# Antibody substitutions against a RelE/ParE family toxin

A histidine on a helix of the target lay at the heart of the modelled site, contacted by both the heavy and light chains of an antibody Fv. The target was a type II toxin-antitoxin system RelE/ParE family toxin from the Terrabacteria group. All structures and binding outcomes here were computed by a predictive model rather than measured.

Target sequence: MAKVHYSHIALKDLQDLSGYILDNWGEHVAQRVLKKITTDIRKLEQYPTLGADLGKIIDVPTDYRYIFSEKNYVFYRIRADSIHIIRVLNEQQDYMQQLFG

Starting design: VH: QVQLQQSGPRLVRPSQTLSLTCAISGDSISFEDYSWSWIRQSPSRGLEWLGRTYYLVRWRNDYAVSVKSRITVNPDTSRNQFTLQLNSVTPEDTALYYCARGEEFTHDFDIWGQGTLVTVSS VL: QSALTQPASVSGSPGQSITISCTGTSSDIGYYDYVSWYQQHPDKAPKVLLYEVSKRASGVSSRFSGSKSGNTASLTISGLQAEDQADYHCSSNVRGFTFVFGGGTKLTVL

Predicted complex (target, then binder):
Amino acid sequence: MAKVHYSHIALKDLQDLSGYILDNWGEHVAQRVLKKITTDIRKLEQYPTLGADLGKIIDVPTDYRYIFSEKNYVFYRIRADSIHIIRVLNEQQDYMQQLFG
Amino acid sequence: QVQLQQSGPRLVRPSQTLSLTCAISGDSISFEDYSWSWIRQSPSRGLEWLGRTYYLVRWRNDYAVSVKSRITVNPDTSRNQFTLQLNSVTPEDTALYYCARGEEFTHDFDIWGQGTLVTVSS
Amino acid sequence: QSALTQPASVSGSPGQSITISCTGTSSDIGYYDYVSWYQQHPDKAPKVLLYEVSKRASGVSSRFSGSKSGNTASLTISGLQAEDQADYHCSSNVRGFTFVFGGGTKLTVL
């Protein structure tokens, strides 16, 4: 079973999201949303290929996949012993620009 | 096998820019599994992380709040090395400077350079 | 940025166990489990012993173990040997993004 590991910037994405939700909807909503996102990410440990293959959707070669949770895209890649969480980006951001530059 | 070799001046005058270089052998600076940090050590402050550069989808930089206004860490992919530039130094920047490889997804520093003692003095 | 708090020194006899504490805040040690420990002999660079609180780096003896409770992480060295005499530093990321280190602990093996 692969283990989920987060990049430094993915952790910052989650922190920024938590702060944004807290400021606008309060602690209860922030806790619920972040719990749902992290629970959906944890499913990748058992089901690594659950997310869509980004390389089949865009013209850029990539081994990235994604899942969608609570209006956010979670971009990740599969390694032999781990699931690397690359970014957590909101659906209303220019996530292709944020991810690929 | 992976080694980090540091170079740069050991004496810098106040208000000038401290510049150090870290050359990487046995690895590519562009590997997405790693980040490349500068960490310094002094008797009064102990170990202090300053900042990093890394390639994750694109080149990125992160800096400690305490030095963010004065620091730049740049990769040089053609020479497989990275640099520290710390502007407007004072005697409080006197320290033993290390470069270090960080594991991007486990967040530890597993390979360190030999260290460069930099003295800031007039 | 606040440094993590470690005792300045600890000592023990060969064969005994010692524990070094590392205390931070809910923004660093208490936030995630990205706590690491480094061993530093005189005139040498630090060498990673543990990461993610309790995982041993490659080649590190099982005599080194780690734990965490709340805002305090601990390094335990069992079966002390003369070669364990060194400085020990803890580190944590800060809310997953930046890093802080402890002030270091000098271990003397008597």

Numbering runs sequentially along each chain and follows no antibody scheme. Binder residues are marked heavy or light.

## Heavy F105L

Heavy F105, in CDR-H3, rested against target H5, Y6, S7, H84 and I86, and its backbone hydrogen-bonded to H5. Leucine was predicted to weaken binding greatly relative to the starting design. The variant could not be placed reliably on the target. Leucine probably lacked the broad, flat face needed to cover this patch, formed mostly by strands.

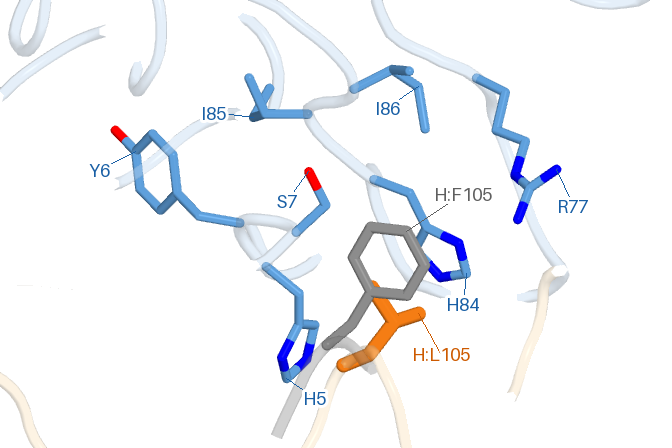
Heavy F105L, with the old side chain gray, the new one orange and target residues including H5, Y6, H84 and I86 blue. Only one of the repeated predictions is pictured each time, with dashes for its possible hydrogen bonds; the discussion ignores those that don't recur across predictions.

## Light R95N

Light R95, in CDR-L3, lay against target Q15. Asparagine was predicted to be neutral and was not kept. It made no consistent contact, and nearby interactions shifted, with both gains and losses. The arginine's packing apparently contributed little.

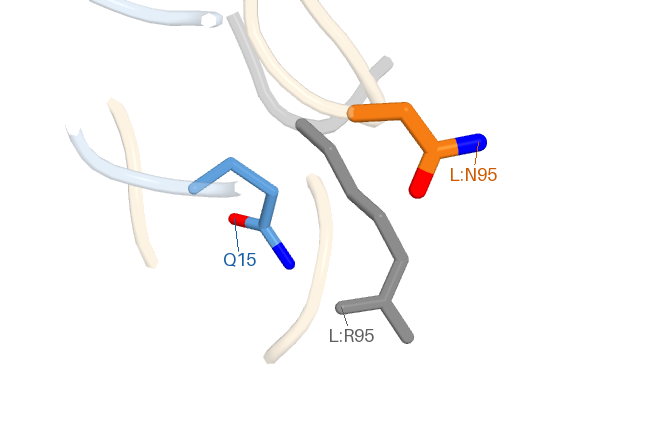
Light R95N beside target Q15.

## Heavy F105V

This trial put valine in place of the heavy F105 ring that spanned target H5, Y6, S7, H84 and I86. Predicted binding was far weaker than for the starting design. No dependable complex emerged. As with leucine, a smaller aliphatic side chain probably left the patch poorly covered.

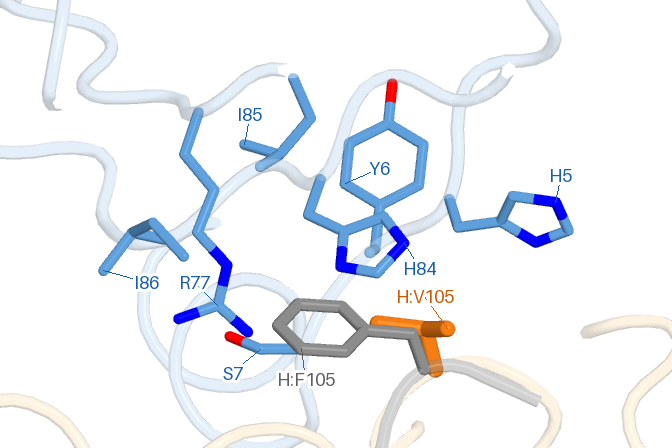
Heavy F105V among target H5, Y6, S7, H84 and I86.

## Heavy E32Y/V57L

Heavy E32, in CDR-H1, hydrogen-bonded to target Y64 and formed a salt bridge with R77. Heavy V57, in CDR-H2, touched target Y64, L99 and F100. Together, tyrosine and leucine underperformed the starting design in silico by a wide margin. The binding arrangement became uncertain. Lost charge pairing or crowding by the larger side chains could have been responsible, but neither substitution was tested alone.

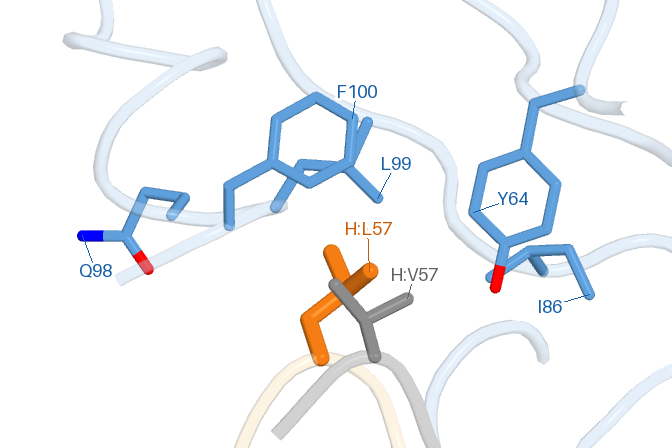
Heavy V57L, overlaid on the earlier design's pose, near target Y64, L99 and F100.

## Heavy H107L

Heavy H107, in CDR-H3, sat against target H8 and hydrogen-bonded to both H8 and the Y6 backbone. Leucine was predicted to be strongly deleterious, and the starting design stayed in place. The variant had no reliable bound position, plausibly because a leucine side chain cannot form hydrogen bonds and would leave these polar groups unpartnered.

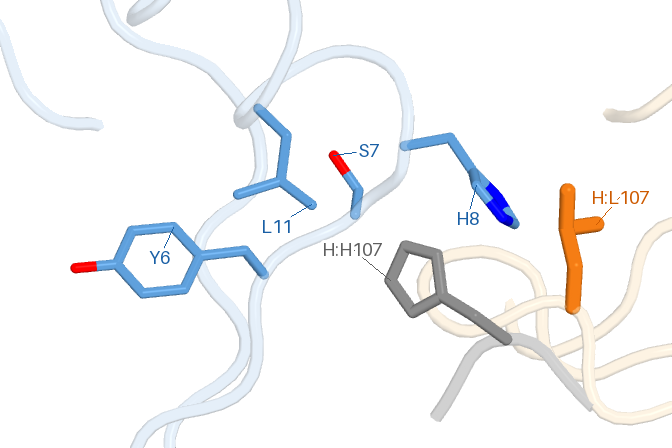
Heavy H107L, overlaid on the earlier design's pose, with target Y6, S7, H8 and L11.

## Heavy L56F

Heavy L56, in CDR-H2, touched target I86. Phenylalanine was predicted to strengthen binding greatly, and this variant became the best design so far.

The ring kept the contact with target I86 and also reached I9 and R87, linking helix and strand. Light Y34 gained a hydrogen bond to the target Y6 backbone, and light E52 settled against target H5. Meanwhile, heavy E32 lost its bonds to target Y64 and R77, and heavy V57 lost contact with Y64. The broader packing of the ring probably outweighed these losses.

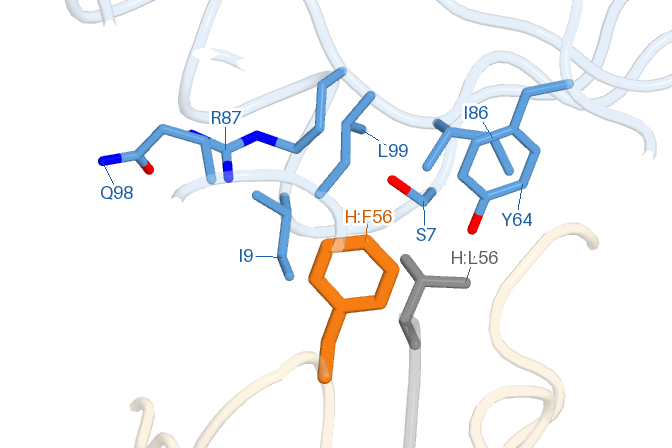
Heavy L56F with target I9, I86 and R87.

## Heavy Y54F

In the design carrying heavy L56F, heavy Y54 of CDR-H2 leaned on target I9. Phenylalanine, which removed only the hydroxyl, was expected to hurt binding severely and was dropped. No trustworthy complex was obtained. The I9 contact did not explain this result, which suggested a polar role for the hydroxyl.

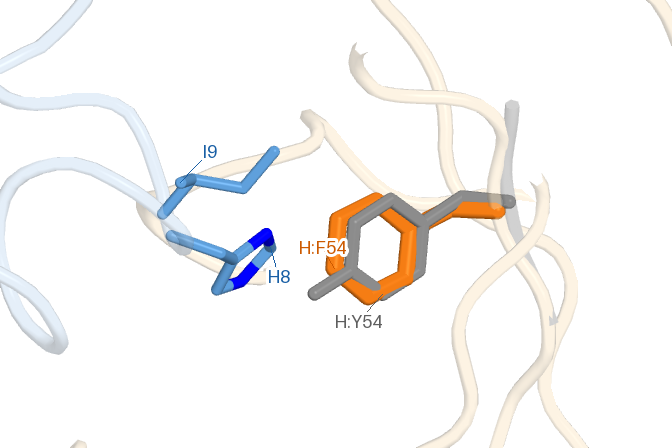
Heavy Y54F, overlaid on the earlier design's pose, beside target H8 and I9.

## Heavy Y54M

Methionine next replaced heavy Y54, exchanging the ring against target I9 for a flexible chain. Predicted binding was much weaker than for the best design so far, and the bound position was unresolved. Both replacements lacked the hydroxyl, so hydrophobic contact alone appeared insufficient.

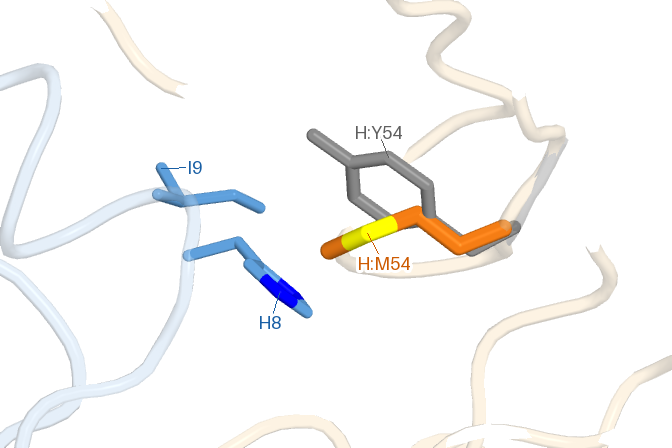
Heavy Y54M, overlaid on the earlier design's pose, beside target H8 and I9.

## Heavy E104R

Heavy E104, in CDR-H3, touched target S7 and H8 and hydrogen-bonded to the side chain and backbone of H8. Arginine was predicted to weaken binding sharply and was not kept. The complex could not be modelled with confidence. A likely cause was the exchange of a hydrogen-bond acceptor for a longer, positively charged donor.

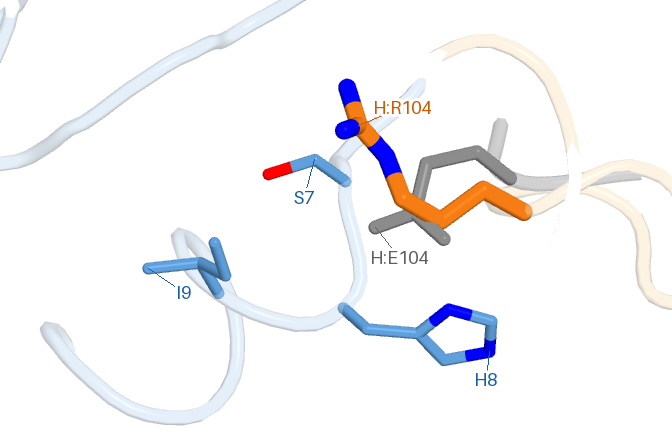
Heavy E104R, overlaid on the earlier design's pose, with target S7, H8 and I9.

## Heavy E103D/light K55E

Heavy E103, in CDR-H3, grazed target H8, while light K55, in CDR-L2, made only marginal contact with target K3 and H5. Changing them to aspartate and glutamate, respectively, was predicted to be beneficial. Both substitutions joined heavy L56F in the best design so far.

Light E55 formed a salt bridge with target K3, whereas heavy D103 had no persistent contact. Heavy E104 lost its contacts with target S7 and the H8 backbone, and light Y34 lost its bond to target Y6. Turning a like-charge pairing into an attractive one was a plausible source of the gain, although the trial did not separate the substitutions.

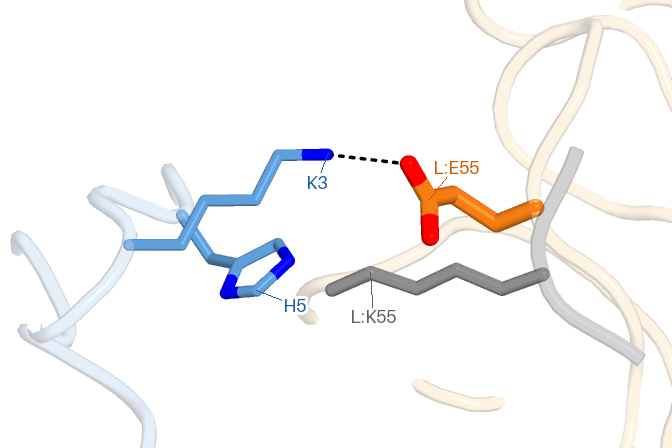
Light K55E with target K3 and H5.

## Light N93L

Light N93, in CDR-L3, had no consistent contact with the target. The leucine variant outperformed the best design so far in silico and replaced it.

Leucine only brushed target L11. Elsewhere, heavy E32 regained its salt bridge with target R77, heavy D33 gained one with target R79, and heavy H107 met target S7. The local contact hardly explained the gain, which may have come from a shift in how the antibody sat.

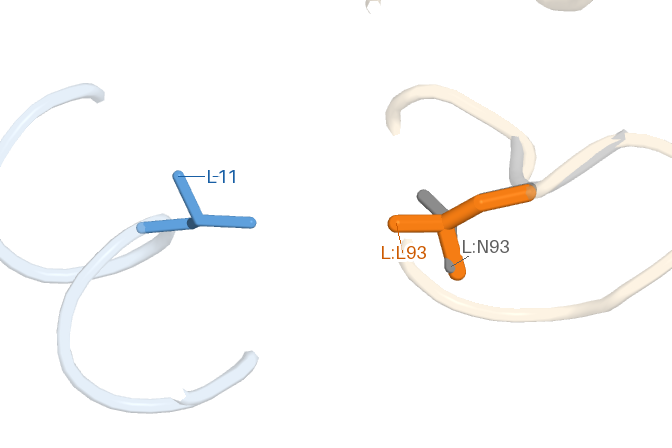
Light N93L near target L11.

## Heavy E104T

Heavy E104 now held just its hydrogen bond to the target H8 side chain. With threonine, predicted binding was weaker, so glutamate stayed. Threonine touched target S7 but did not bond to H8, probably because it was too short and lacked the carboxylate.

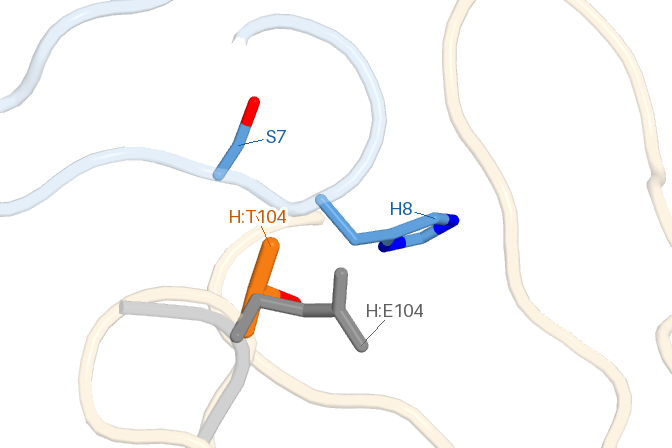
Heavy E104T beside target S7 and H8.

## Light F97K

Light F97, in CDR-L3, lay along the target helix over H8, L11, K12 and Q15. Lysine was predicted to be deleterious and was not carried forward.

It retained only the H8 and K12 contacts. Heavy Y54 gained contact with target I9, but light Y32 and R95 lost hydrogen bonds to target Q15, and heavy D33 lost its salt bridge with target R79. Lysine probably covered the helix less well, while bringing a positive charge near target K12.

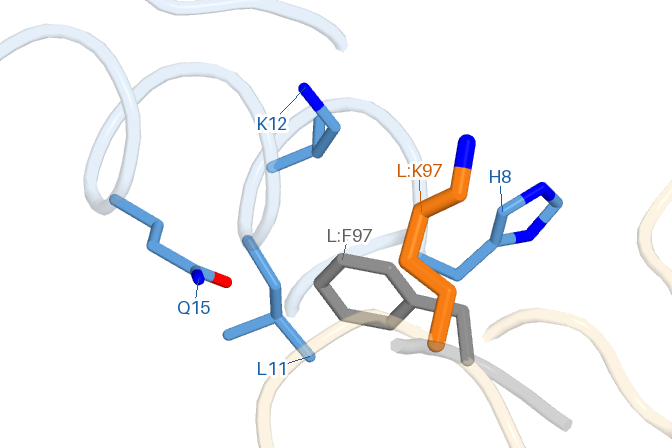
Light F97K against target H8, L11, K12 and Q15.

## Heavy E104R in a different background

Arginine again replaced heavy E104, the hydrogen-bond partner of target H8, this time with heavy E103D and light K55E/N93L present. The variant underperformed the best design so far in silico and was set aside.

Arginine merely skimmed target Y6, S7, H8 and I9. Heavy E32 lost its salt bridge with target R77, and heavy F105 lost contact with target Y6. All the results at this position were consistent with a preference for an acceptor able to reach H8.

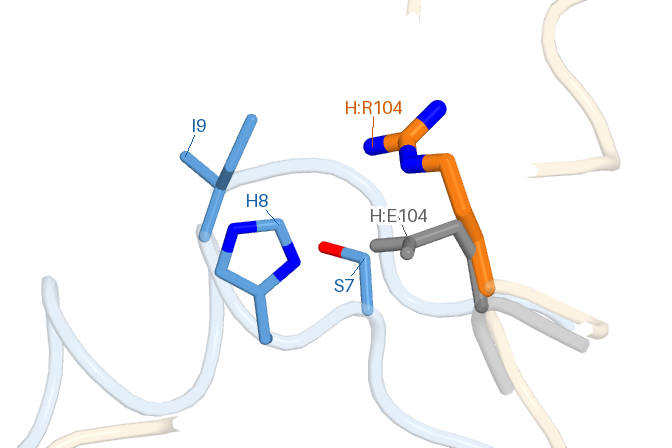
Heavy E104R near target S7, H8 and I9.

## Heavy F105Y/light R95K

Heavy F105 covered target H5, Y6, S7, H84 and I86, and the backbone of light R95 hydrogen-bonded to target Q15. Tyrosine and lysine together were predicted to be neutral and were not adopted.

Tyrosine kept all of those contacts except I86, and lysine preserved the backbone bond. Retaining an aromatic ring probably explained the contrast with leucine and valine, though offsetting effects of the paired substitutions could not be excluded.

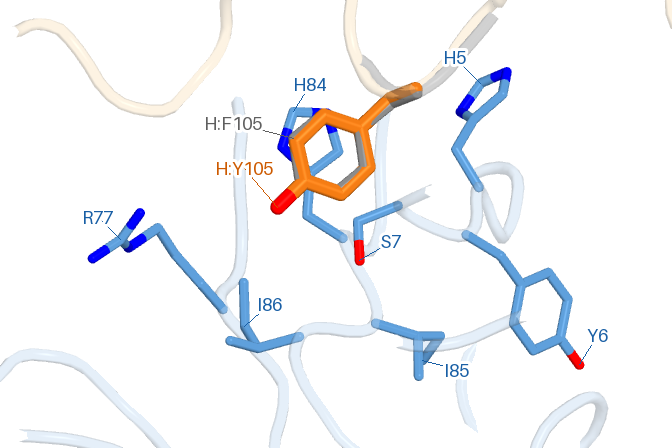
Heavy F105Y among target H5, Y6, S7, H84 and I86.

## Heavy L56F/E103D with light K55E/N93L

The best design overall carried these four substitutions. Its interface was modelled with confidence, and its predicted binding was far stronger than that of the starting design.

Final design: VH: QVQLQQSGPRLVRPSQTLSLTCAISGDSISFEDYSWSWIRQSPSRGLEWLGRTYYFVRWRNDYAVSVKSRITVNPDTSRNQFTLQLNSVTPEDTALYYCARGDEFTHDFDIWGQGTLVTVSS VL: QSALTQPASVSGSPGQSITISCTGTSSDIGYYDYVSWYQQHPDKAPKVLLYEVSERASGVSSRFSGSKSGNTASLTISGLQAEDQADYHCSSLVRGFTFVFGGGTKLTVL

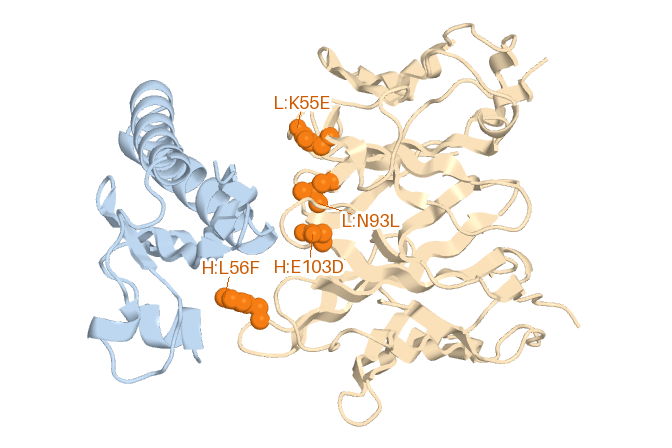
The final complex, with the target pale blue, the binder pale orange and side chains that differ from the start as orange spheres.

## What the predictions favored

The predictions favored aromatic rings at the main packing positions: heavy 105 over target H5, Y6 and H84, heavy 56 across target I9, I86 and R87, and light 97 along the helix from H8 to Q15. Around target H8 they favored side chains able to hydrogen-bond. In the final model, heavy Y54 and E104 bonded to H8 itself, and heavy H107 to the target Y6 backbone.

Acidic residues suited the target's basic side chains, with heavy E32 and D33 meeting R77, heavy D33 also meeting R79, and light E55 meeting K3, although light E55 was tested only in a pair. Leucine was preferred to asparagine at light 93, while light 95 tolerated change.

The predictions argued against smaller aliphatic residues at heavy 105, nonpolar replacements at heavy 54 or 107, arginine or threonine at heavy 104, lysine at light 97, and the heavy E32Y/V57L combination.